A loop arginine stands beside a patch of aromatic and aliphatic side chains on this target, a nucleotidyltransferase domain-containing protein from Chloroflexota. It offers a binder a positive charge right next to a hydrophobic surface.

Target sequence: MRGRRVENAPEGNRLLERQTLLEQELRRVVEALRGSGTQLIVLFGSAARGEIAPWSDLDIIVVLDSELSFIKRLGWLYERIQPRVGLDLLAYTPQEFEAIRQRPFIRQAMEEGKVLYEARSNP

Starting minibinder, 64 residues: MKEEIAKKVKEALKEVFPDVDFEVEVVELDKDGNALLKVESKSNDPKYGNRPMKLFAPNYTLQQ

Backbone model:
């Protein structure tokens, strides 16, 4: 069915290409952060709910070891990831995450979220 | 107290990204002092965009 003509389903193909692009970006993010003391990466928000629009951002919670302050940590992560789409990044140490996981904003994000990466338990 | 938190966050962002102008608003401050922030950047760098981003800052990070 797929030919060199796009007359049959051009909008459908663009939506699938966009979804594929976002999935590729998620894999890039996971690979950029894997092995850096990262314990958990969770996709939340509209993308996790399957609500893809032309201007959709990716919303990601990352739990990782870091000696950087909260804001400096964001700077380091953005430079390491080099995002190609809009990326809202919430980065916490494990201690910070435990302190806030019950707050309504974080709890809702985790309930709707999809785990993209989770480190195995220690030996 | 919200304005003091927003000022501290804006100052910290300026230290990390000195060429970027930020506008910071505390959208919600809970009784434990955790802050939901809305941050807008005015930059040509595509990784920041022109859209507000949200940060949820634990109280520990706002006391320092």
């Amino acid at each position: 069915m797929r030919g060199r003509r796009v007359e049959n389903a051009p909008e459908g193909n663009r939506l699938l290409e966009r979804q594929t692009l976002l999935e590729q970006e998620l894999r890039r993010v996971v690979e950029a952060l894997r092995g850096s003391g990262t314990q958990l990466i969770v996709l939340f928000g509209s993308a996790a709910r399957g609500e893809i629009a032309p201007w959709s951002d990716l919303d990601i919670i990352v739990v990782l070891d870091s000696e950087l302050s909260f804001i400096k940590r964001l700077g380091w992560l953005y430079e390491r990831i080099q995002p190609r789409v809009g990326l809202d990044l919430l980065a916490y140490t494990p201690q910070e995450f435990e302190a806030i996981r019950q707050r309504p904003f974080i709890r809702q994000a985790m309930e709707e979220g999809k785990v993209l990466y989770e480190a195995r338990s220690n030996p | 107290m919200k304005e003091e938190i927003a000022k501290k966050v804006k100052e910290a962002l300026k230290e990390v990204f000195p060429d970027v102008d930020f506008e910071v608003e505390v959208v919600e401050l809970d009784k434990d002092g955790n802050a939901l922030l809305k941050v807008e950047s005015k930059s040509n760098d595509p990784k920041y965009g022109n859209r507000p981003m949200k940060l949820f800052a634990p109280n520990y990070t706002l006391q320092q």

All the structures and outcomes here are computed predictions, and none has been measured.

In the starting model, the binder's Asp30 and Asp32 pair with that arginine, Arg103. The binder's first helix rests on target Ile71, while its third strand runs from target Asp57 and Asp88 to the patch around Phe70, Tyr92 and Phe105. Each step makes several replacements in the parent sequence, meaning the best design so far.

## Step 1: Charges and the third strand

D32E+K47E+L55T+A57R ranks far worse than the parent sequence. The variant cannot be placed reliably on the target, so only the old contacts offer clues. Binder Leu55 lies against target Leu74 and Leu90, and binder Ala57 against Phe70, all hydrophobic partners that probably suit threonine and arginine poorly. K47E also reverses a charge that pairs with target Glu79.

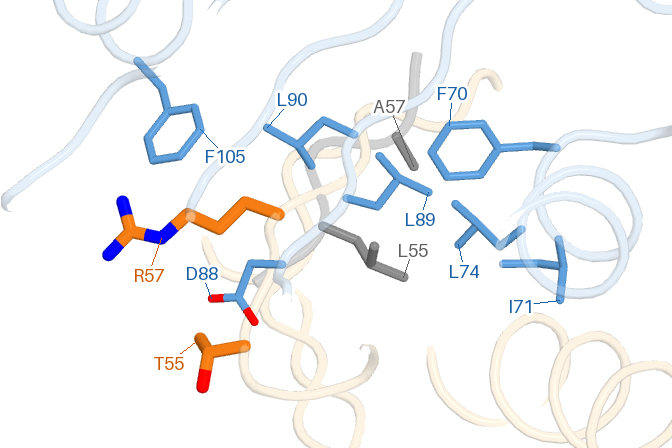
L55T+A57R is laid onto the parent's pose near target Phe70, Leu74 and Leu90, with old side chains gray, new ones orange and target residues blue. Dashes in these pictures mark polar contacts in a single prediction; the text follows the consensus of the predictions, so the two can differ.

## Step 2: Methionine at position 56

With A12I+D32N+F56M, computed binding goes down. Binder Phe56 nestles among target Ile100, Arg103, Phe105 and Ile106. Methionine keeps the backbone hydrogen bond to target Tyr92, but meets Leu90 and Phe105 in a shifted pose. The binder's neutral Asn32 gives up the Arg103 salt bridge, while Ile12 still touches target Ile71. Losing either the ring or the charge could be responsible.

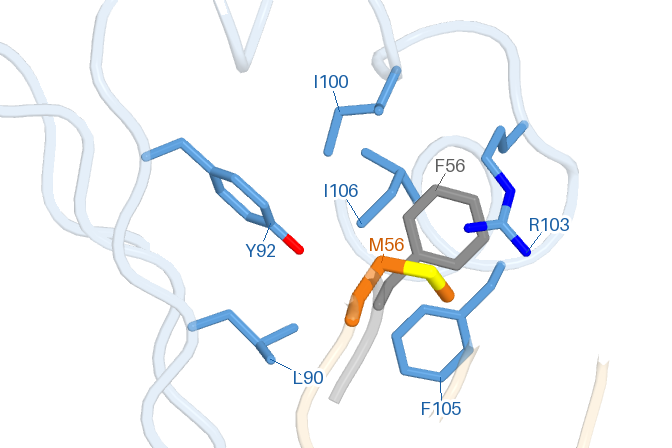
F56M is shown with target Leu90, Tyr92, Ile100, Arg103, Phe105 and Ile106.

## Step 3: Glutamate at position 55

L36M+K47H+L55E is predicted to be damaging, and no dependable complex emerges. A carboxylate at binder position 55 would face two target leucines, where shedding its water is likely to be costly. The mostly neutral His47 may also weaken the binder's pairing with target Glu79, and L36M alters a contact with Phe105.

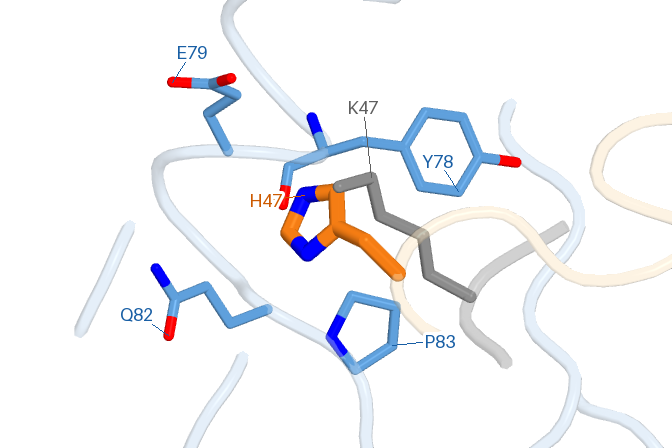
K47H appears beside target Tyr78, Glu79, Gln82 and Pro83.

## Step 4: Facing the target's aspartates

F17Y+S43D+R51E+M53Q makes a much poorer predicted binder, with an uncertain position on the target. The parent's Arg51 forms a salt bridge with target Asp57, and its Met53 leans on Asp88, so a glutamate here plausibly meets repulsion. F17Y adds a hydroxyl to the ring lying on target Gly75, another possible cost.

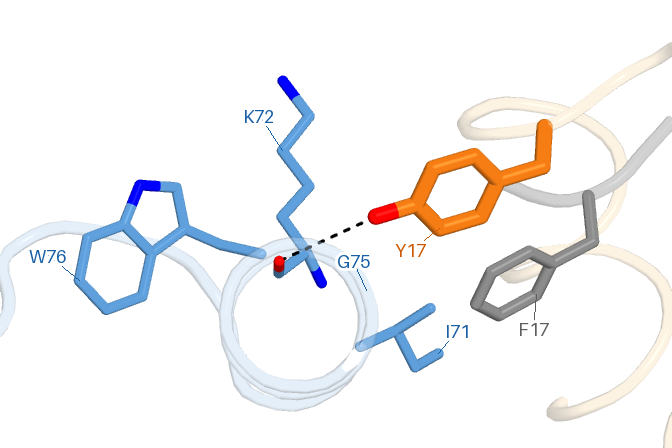
F17Y is drawn with target Ile71, Lys72, Gly75 and Trp76.

## Step 5: Basic side chains

Computed binding falls steeply with V9R+V16A+K47R+A57K. The model settles on no clear arrangement, but the parent suggests reasons. V9R and A57K bring long, charged side chains near the target's hydrophobic Ile71 and Phe70, and V16A trims a side chain that covers target Ile71 and Lys72.

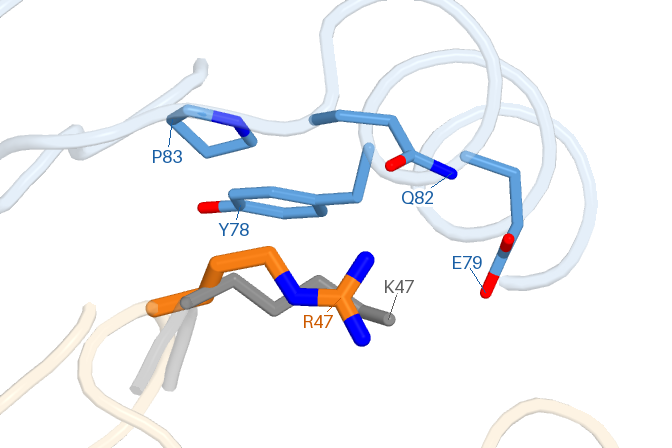
K47R is shown near target Tyr78, Glu79, Gln82 and Pro83.

## Step 6: Two hydroxyl groups

V16T+F56Y ranks better and becomes the parent sequence. Binder Tyr56 keeps all of phenylalanine's partners, including the backbone hydrogen bond to target Tyr92. Binder Thr16 only grazes the helix that valine sat against, but neighbouring Glu15 gains a salt bridge to target Lys72. That new pair may help, although neither replacement can be credited alone.

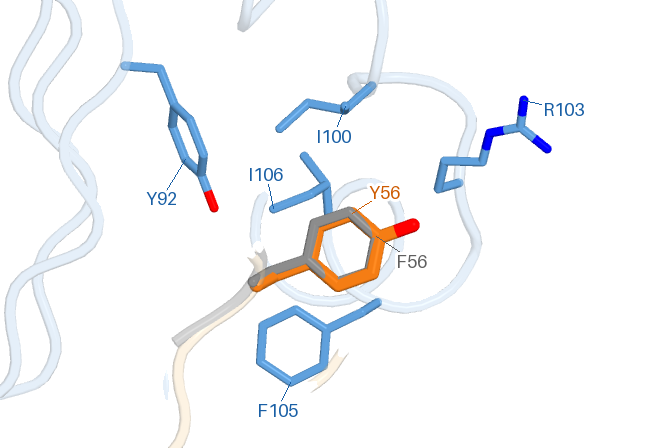
F56Y sits among target Tyr92, Ile100, Arg103, Phe105 and Ile106.

## Step 7: Lysine at position 15

A12Q+E15K+A57I+Q63N ranks worse than the new parent. Binder Lys15 loses the salt bridge to target Lys72, a likely cause, since the two now carry the same charge. The binder's Gln12 and Ile57 still meet target Ile71 and Phe70, and position 63 stays out of contact. Its Met53 and Leu55 also slip off target Asp88 and Leu90.

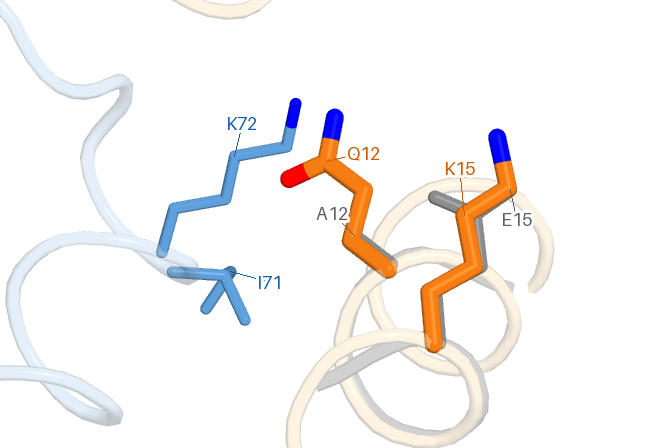
A12Q+E15K is shown with target Ile71 and Lys72.

## Step 8: Positions 30, 36 and 51

D30I+L36E+R51Y is predicted to be strongly damaging. Binder Tyr51 rests on target Gly86, whereas arginine pairs with both Asp57 and Asp88 in the parent. Binder Ile30 touches target Arg103 without matching its charge, and L36E gives up packing on Phe105. A new salt bridge from binder Glu28 to Arg103 apparently cannot make up for these losses.

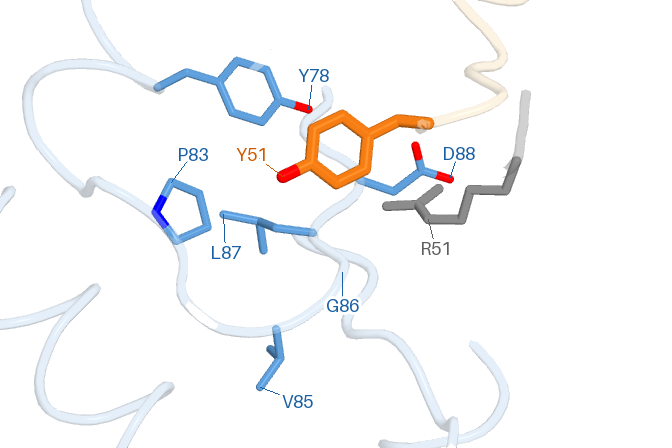
R51Y is shown near target Gly86, Leu87 and Asp88, with the old binder laid onto the new pose.

## Step 9: Both ends of the third strand

V9I+R51H+P58E+Q63N sends computed binding sharply down and leaves the docking unresolved. In the parent, binder Pro58 fits against target Phe70, Tyr92, Glu96 and Ile100. Glutamate would trade that compact ring for a negative charge near Glu96, while histidine at binder position 51 probably cannot sustain arginine's salt bridges.

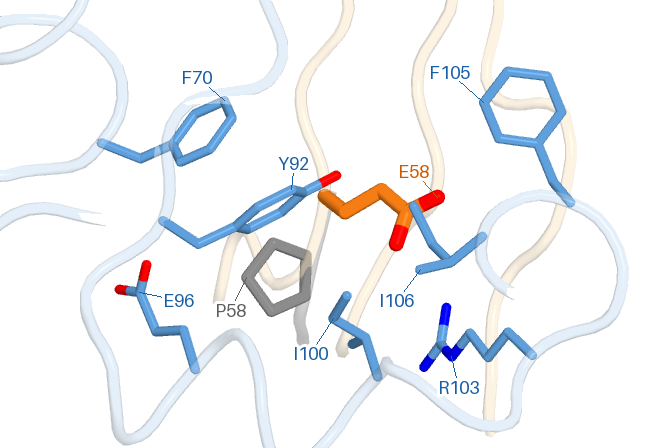
P58E appears with target Phe70, Tyr92, Glu96 and Ile100.

## Step 10: Two isoleucines and a glutamine

K54I+A57I+Y60Q is predicted to be advantageous, and all three are carried forward. Binder positions 54 and 57 keep their target partners, Phe105 and Phe70, but now offer branched hydrocarbon side chains that should suit aromatic rings. Binder Gln60 reaches target Glu96, where tyrosine had no stable contact. Farther away, the binder's Pro46 and Lys47 gain backbone hydrogen bonds to target Gly86 and Leu87, so the benefit may be shared.

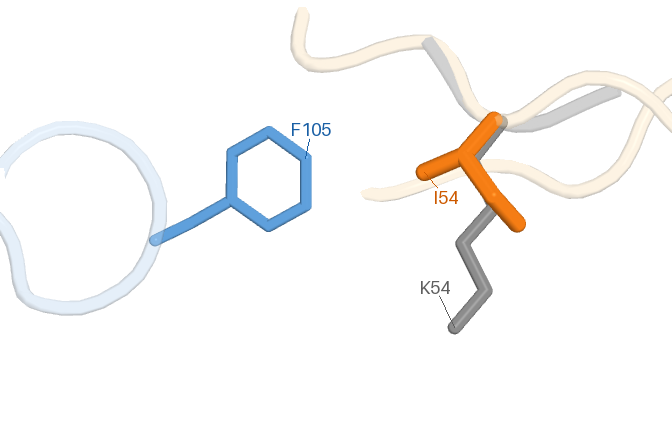
K54I is shown beside target Phe105.

## Step 11: Side-chain length

D30E+L55V+I57T ranks far worse. Binder Glu30 keeps aspartate's charge yet loses the salt bridge to target Arg103, suggesting that geometry matters here too. Binder Val55 touches target Leu90 in place of Leu74, and I57T sets a more polar side chain against Phe70. Extra salt bridges from binder Arg51 do not rescue the design.

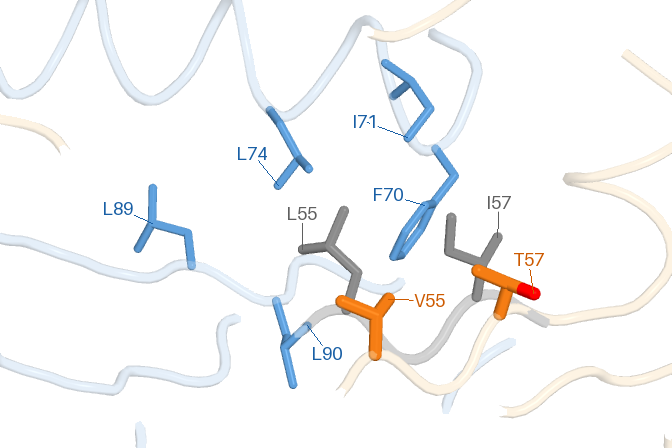
L55V+I57T is drawn with target Phe70, Leu74 and Leu90.

## Step 12: Methionine on the helix

K8Q+T16M+Q60Y gives a poorer predicted binder. Binder Met16 actually covers more of the target than threonine, adding Lys72 and Gly75 to Ile71, and position 8 remains out of contact. However, binder Tyr60 lets go of target Glu96, and binder Thr61 loses its hydrogen bond to the Phe70 backbone. These loop losses may outweigh the added helix packing.

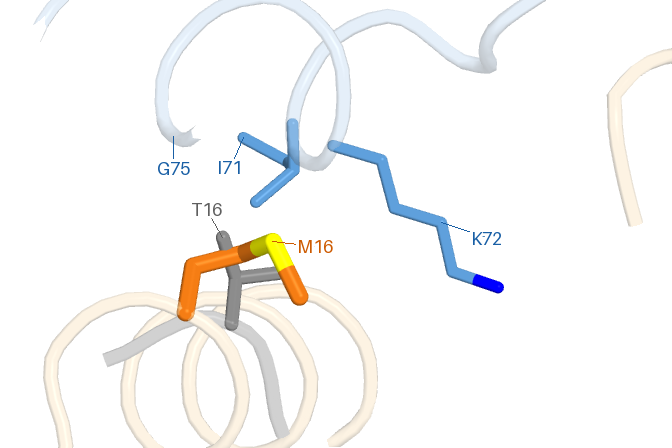
T16M appears next to target Ile71, Lys72 and Gly75.

## Step 13: Glutamates in a loop

Computed binding goes up with K31E+D32E+P52Y+T61N, making this the parent sequence. Binder Glu31 forms a salt bridge with target Arg103, which the like-charged lysine merely brushed, while Glu32 now touches that arginine without pairing. Binder Asn61 stays on target Phe70 and moves its hydrogen bond to Glu96, and binder Tyr52 skims Asp88. A more acidic loop plausibly helps, even though the backbone bonds gained in step 10 disappear.

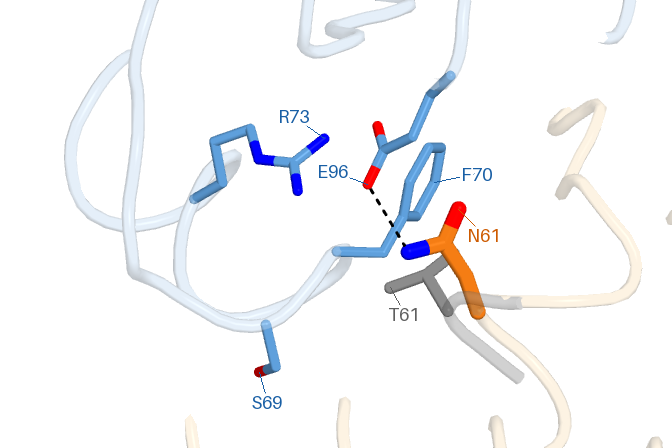
T61N is shown with target Ser69, Phe70, Arg73 and Glu96.

## Step 14: Glycine and two reversions

A12G+E32D+Q60Y is predicted to be damaging. Binder Asp32 regains its salt bridge to target Arg103, but Gly12 has little hold on target Ile71, and glycine tends to loosen helices. Q60Y also removes a hydrogen bond to target Gln95. Tyrosine has now returned to this position in two poorer designs, though never alone.

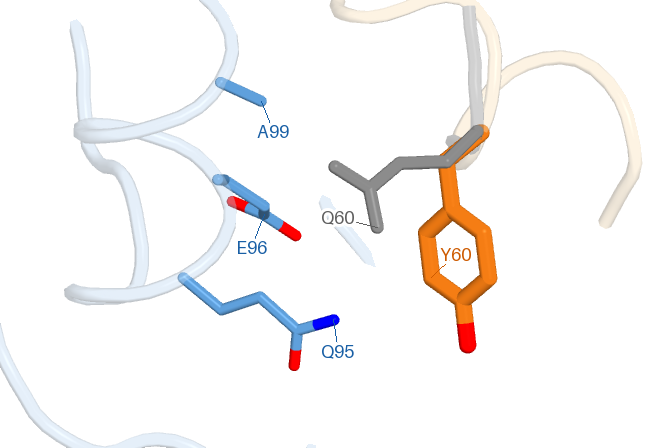
Q60Y is drawn near target Gln95, Glu96 and Ala99.

## Step 15: Serine, proline and asparagine

A12S+S43P+Q63N is a better predicted binder, and the replacements are kept. Their own contacts do not explain why: binder Ser12 meets target Ile71 as alanine did, and positions 43 and 63 have no lasting partner. The effect may be indirect, since binder Gln64 now touches target Ser69 and hydrogen bonds to the Phe70 backbone. Binder Met53 also returns to target Asp88, although the bond to Gln95 is lost.

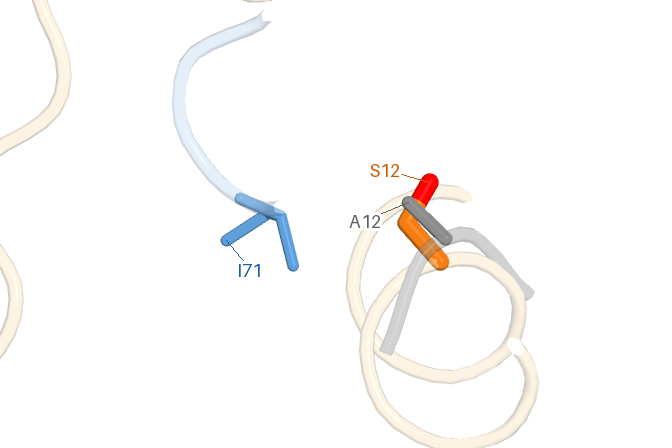
A12S is shown beside target Ile71.

## Step 16: Positions 17, 30 and 54

F17Y+D30E+I54A ranks much worse, with no trustworthy model of the complex. The parent's Phe17 lies across target Leu74, Gly75 and Tyr78, where a hydroxyl may be hard to accommodate. I54A removes most of a side chain resting on target Phe105, and D30E repeats a replacement that lost its salt bridge in step 11.

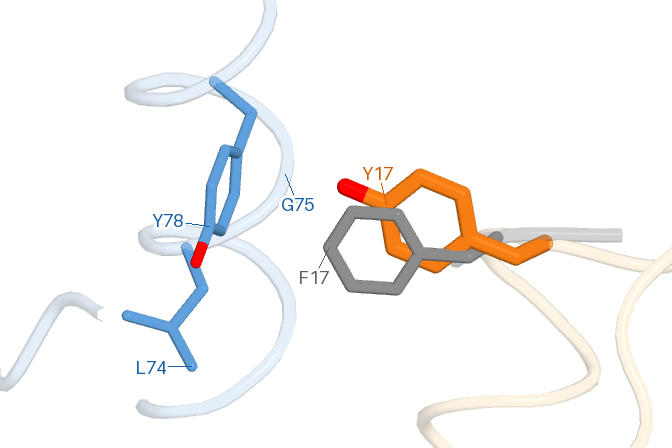
F17Y is laid onto the parent's pose near target Leu74, Gly75 and Tyr78.

## Step 17: Moving the aromatic side chain

Y56Q+I57W is predicted to be severely damaging, and the binder's placement becomes uncertain. Glutamine removes the ring that sits among target Ile100, Arg103, Phe105 and Ile106, while tryptophan may be too bulky for isoleucine's place against Phe70. The parent sequence stands.

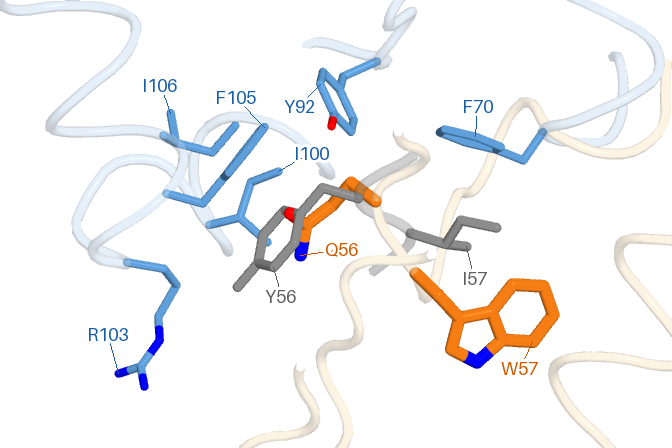
Y56Q+I57W is laid onto the parent's pose with target Phe70, Tyr92, Ile100, Arg103 and Phe105.

## What this target wants

The best design comes from step 15 and combines the replacements of steps 6, 10, 13 and 15. It ranks far better than the start, and its interface is predicted with confidence.

Final sequence: MKEEIAKKVKESLKETFPDVDFEVEVVELDEEGNALLKVESKPNDPKYGNRYMILYIPNQNLNQ

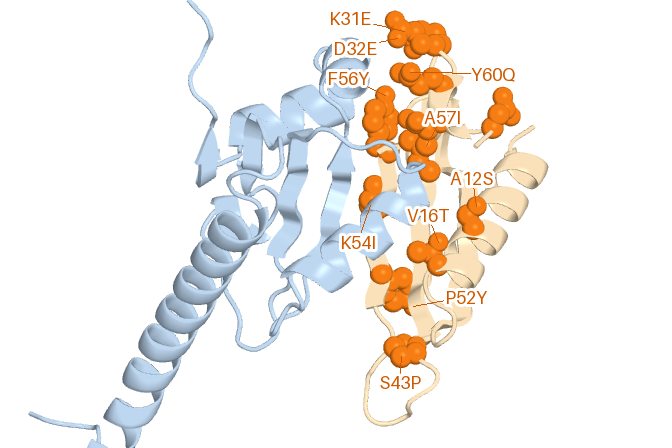
The whole final complex shows the target in pale blue and the binder in pale orange, with side chains that differ from the start as orange spheres.

Because the replacements came in groups, preferences at single positions are inferences. The predictions favor a hydrophobic third strand. An aromatic ring at binder position 56 fits among target Ile100, Arg103, Phe105 and Ile106, with its backbone bonded to Tyr92. The binder's Leu36 and Ile54 cover target Phe105, and its Ile57 and Pro58 cover Phe70. Binder Ser12, Leu13 and Thr16 meet target Ile71, with binder Phe17 farther along the same target helix.

Around this core, the predictions favor complementary charges: binder Asp30, Glu31 and Glu32 for target Arg103, binder Glu15 for Lys72, and binder Arg51 for Asp57 and Asp88. The binder's Asn61 and Gln64 add hydrogen bonds at the edge.

They disfavor charged or polar side chains at binder positions 55 and 57, removing the ring at 56 or 58, and replacing Arg51 or Asp30. Even the modest D30E and F17Y appear only in designs with much poorer predicted binding.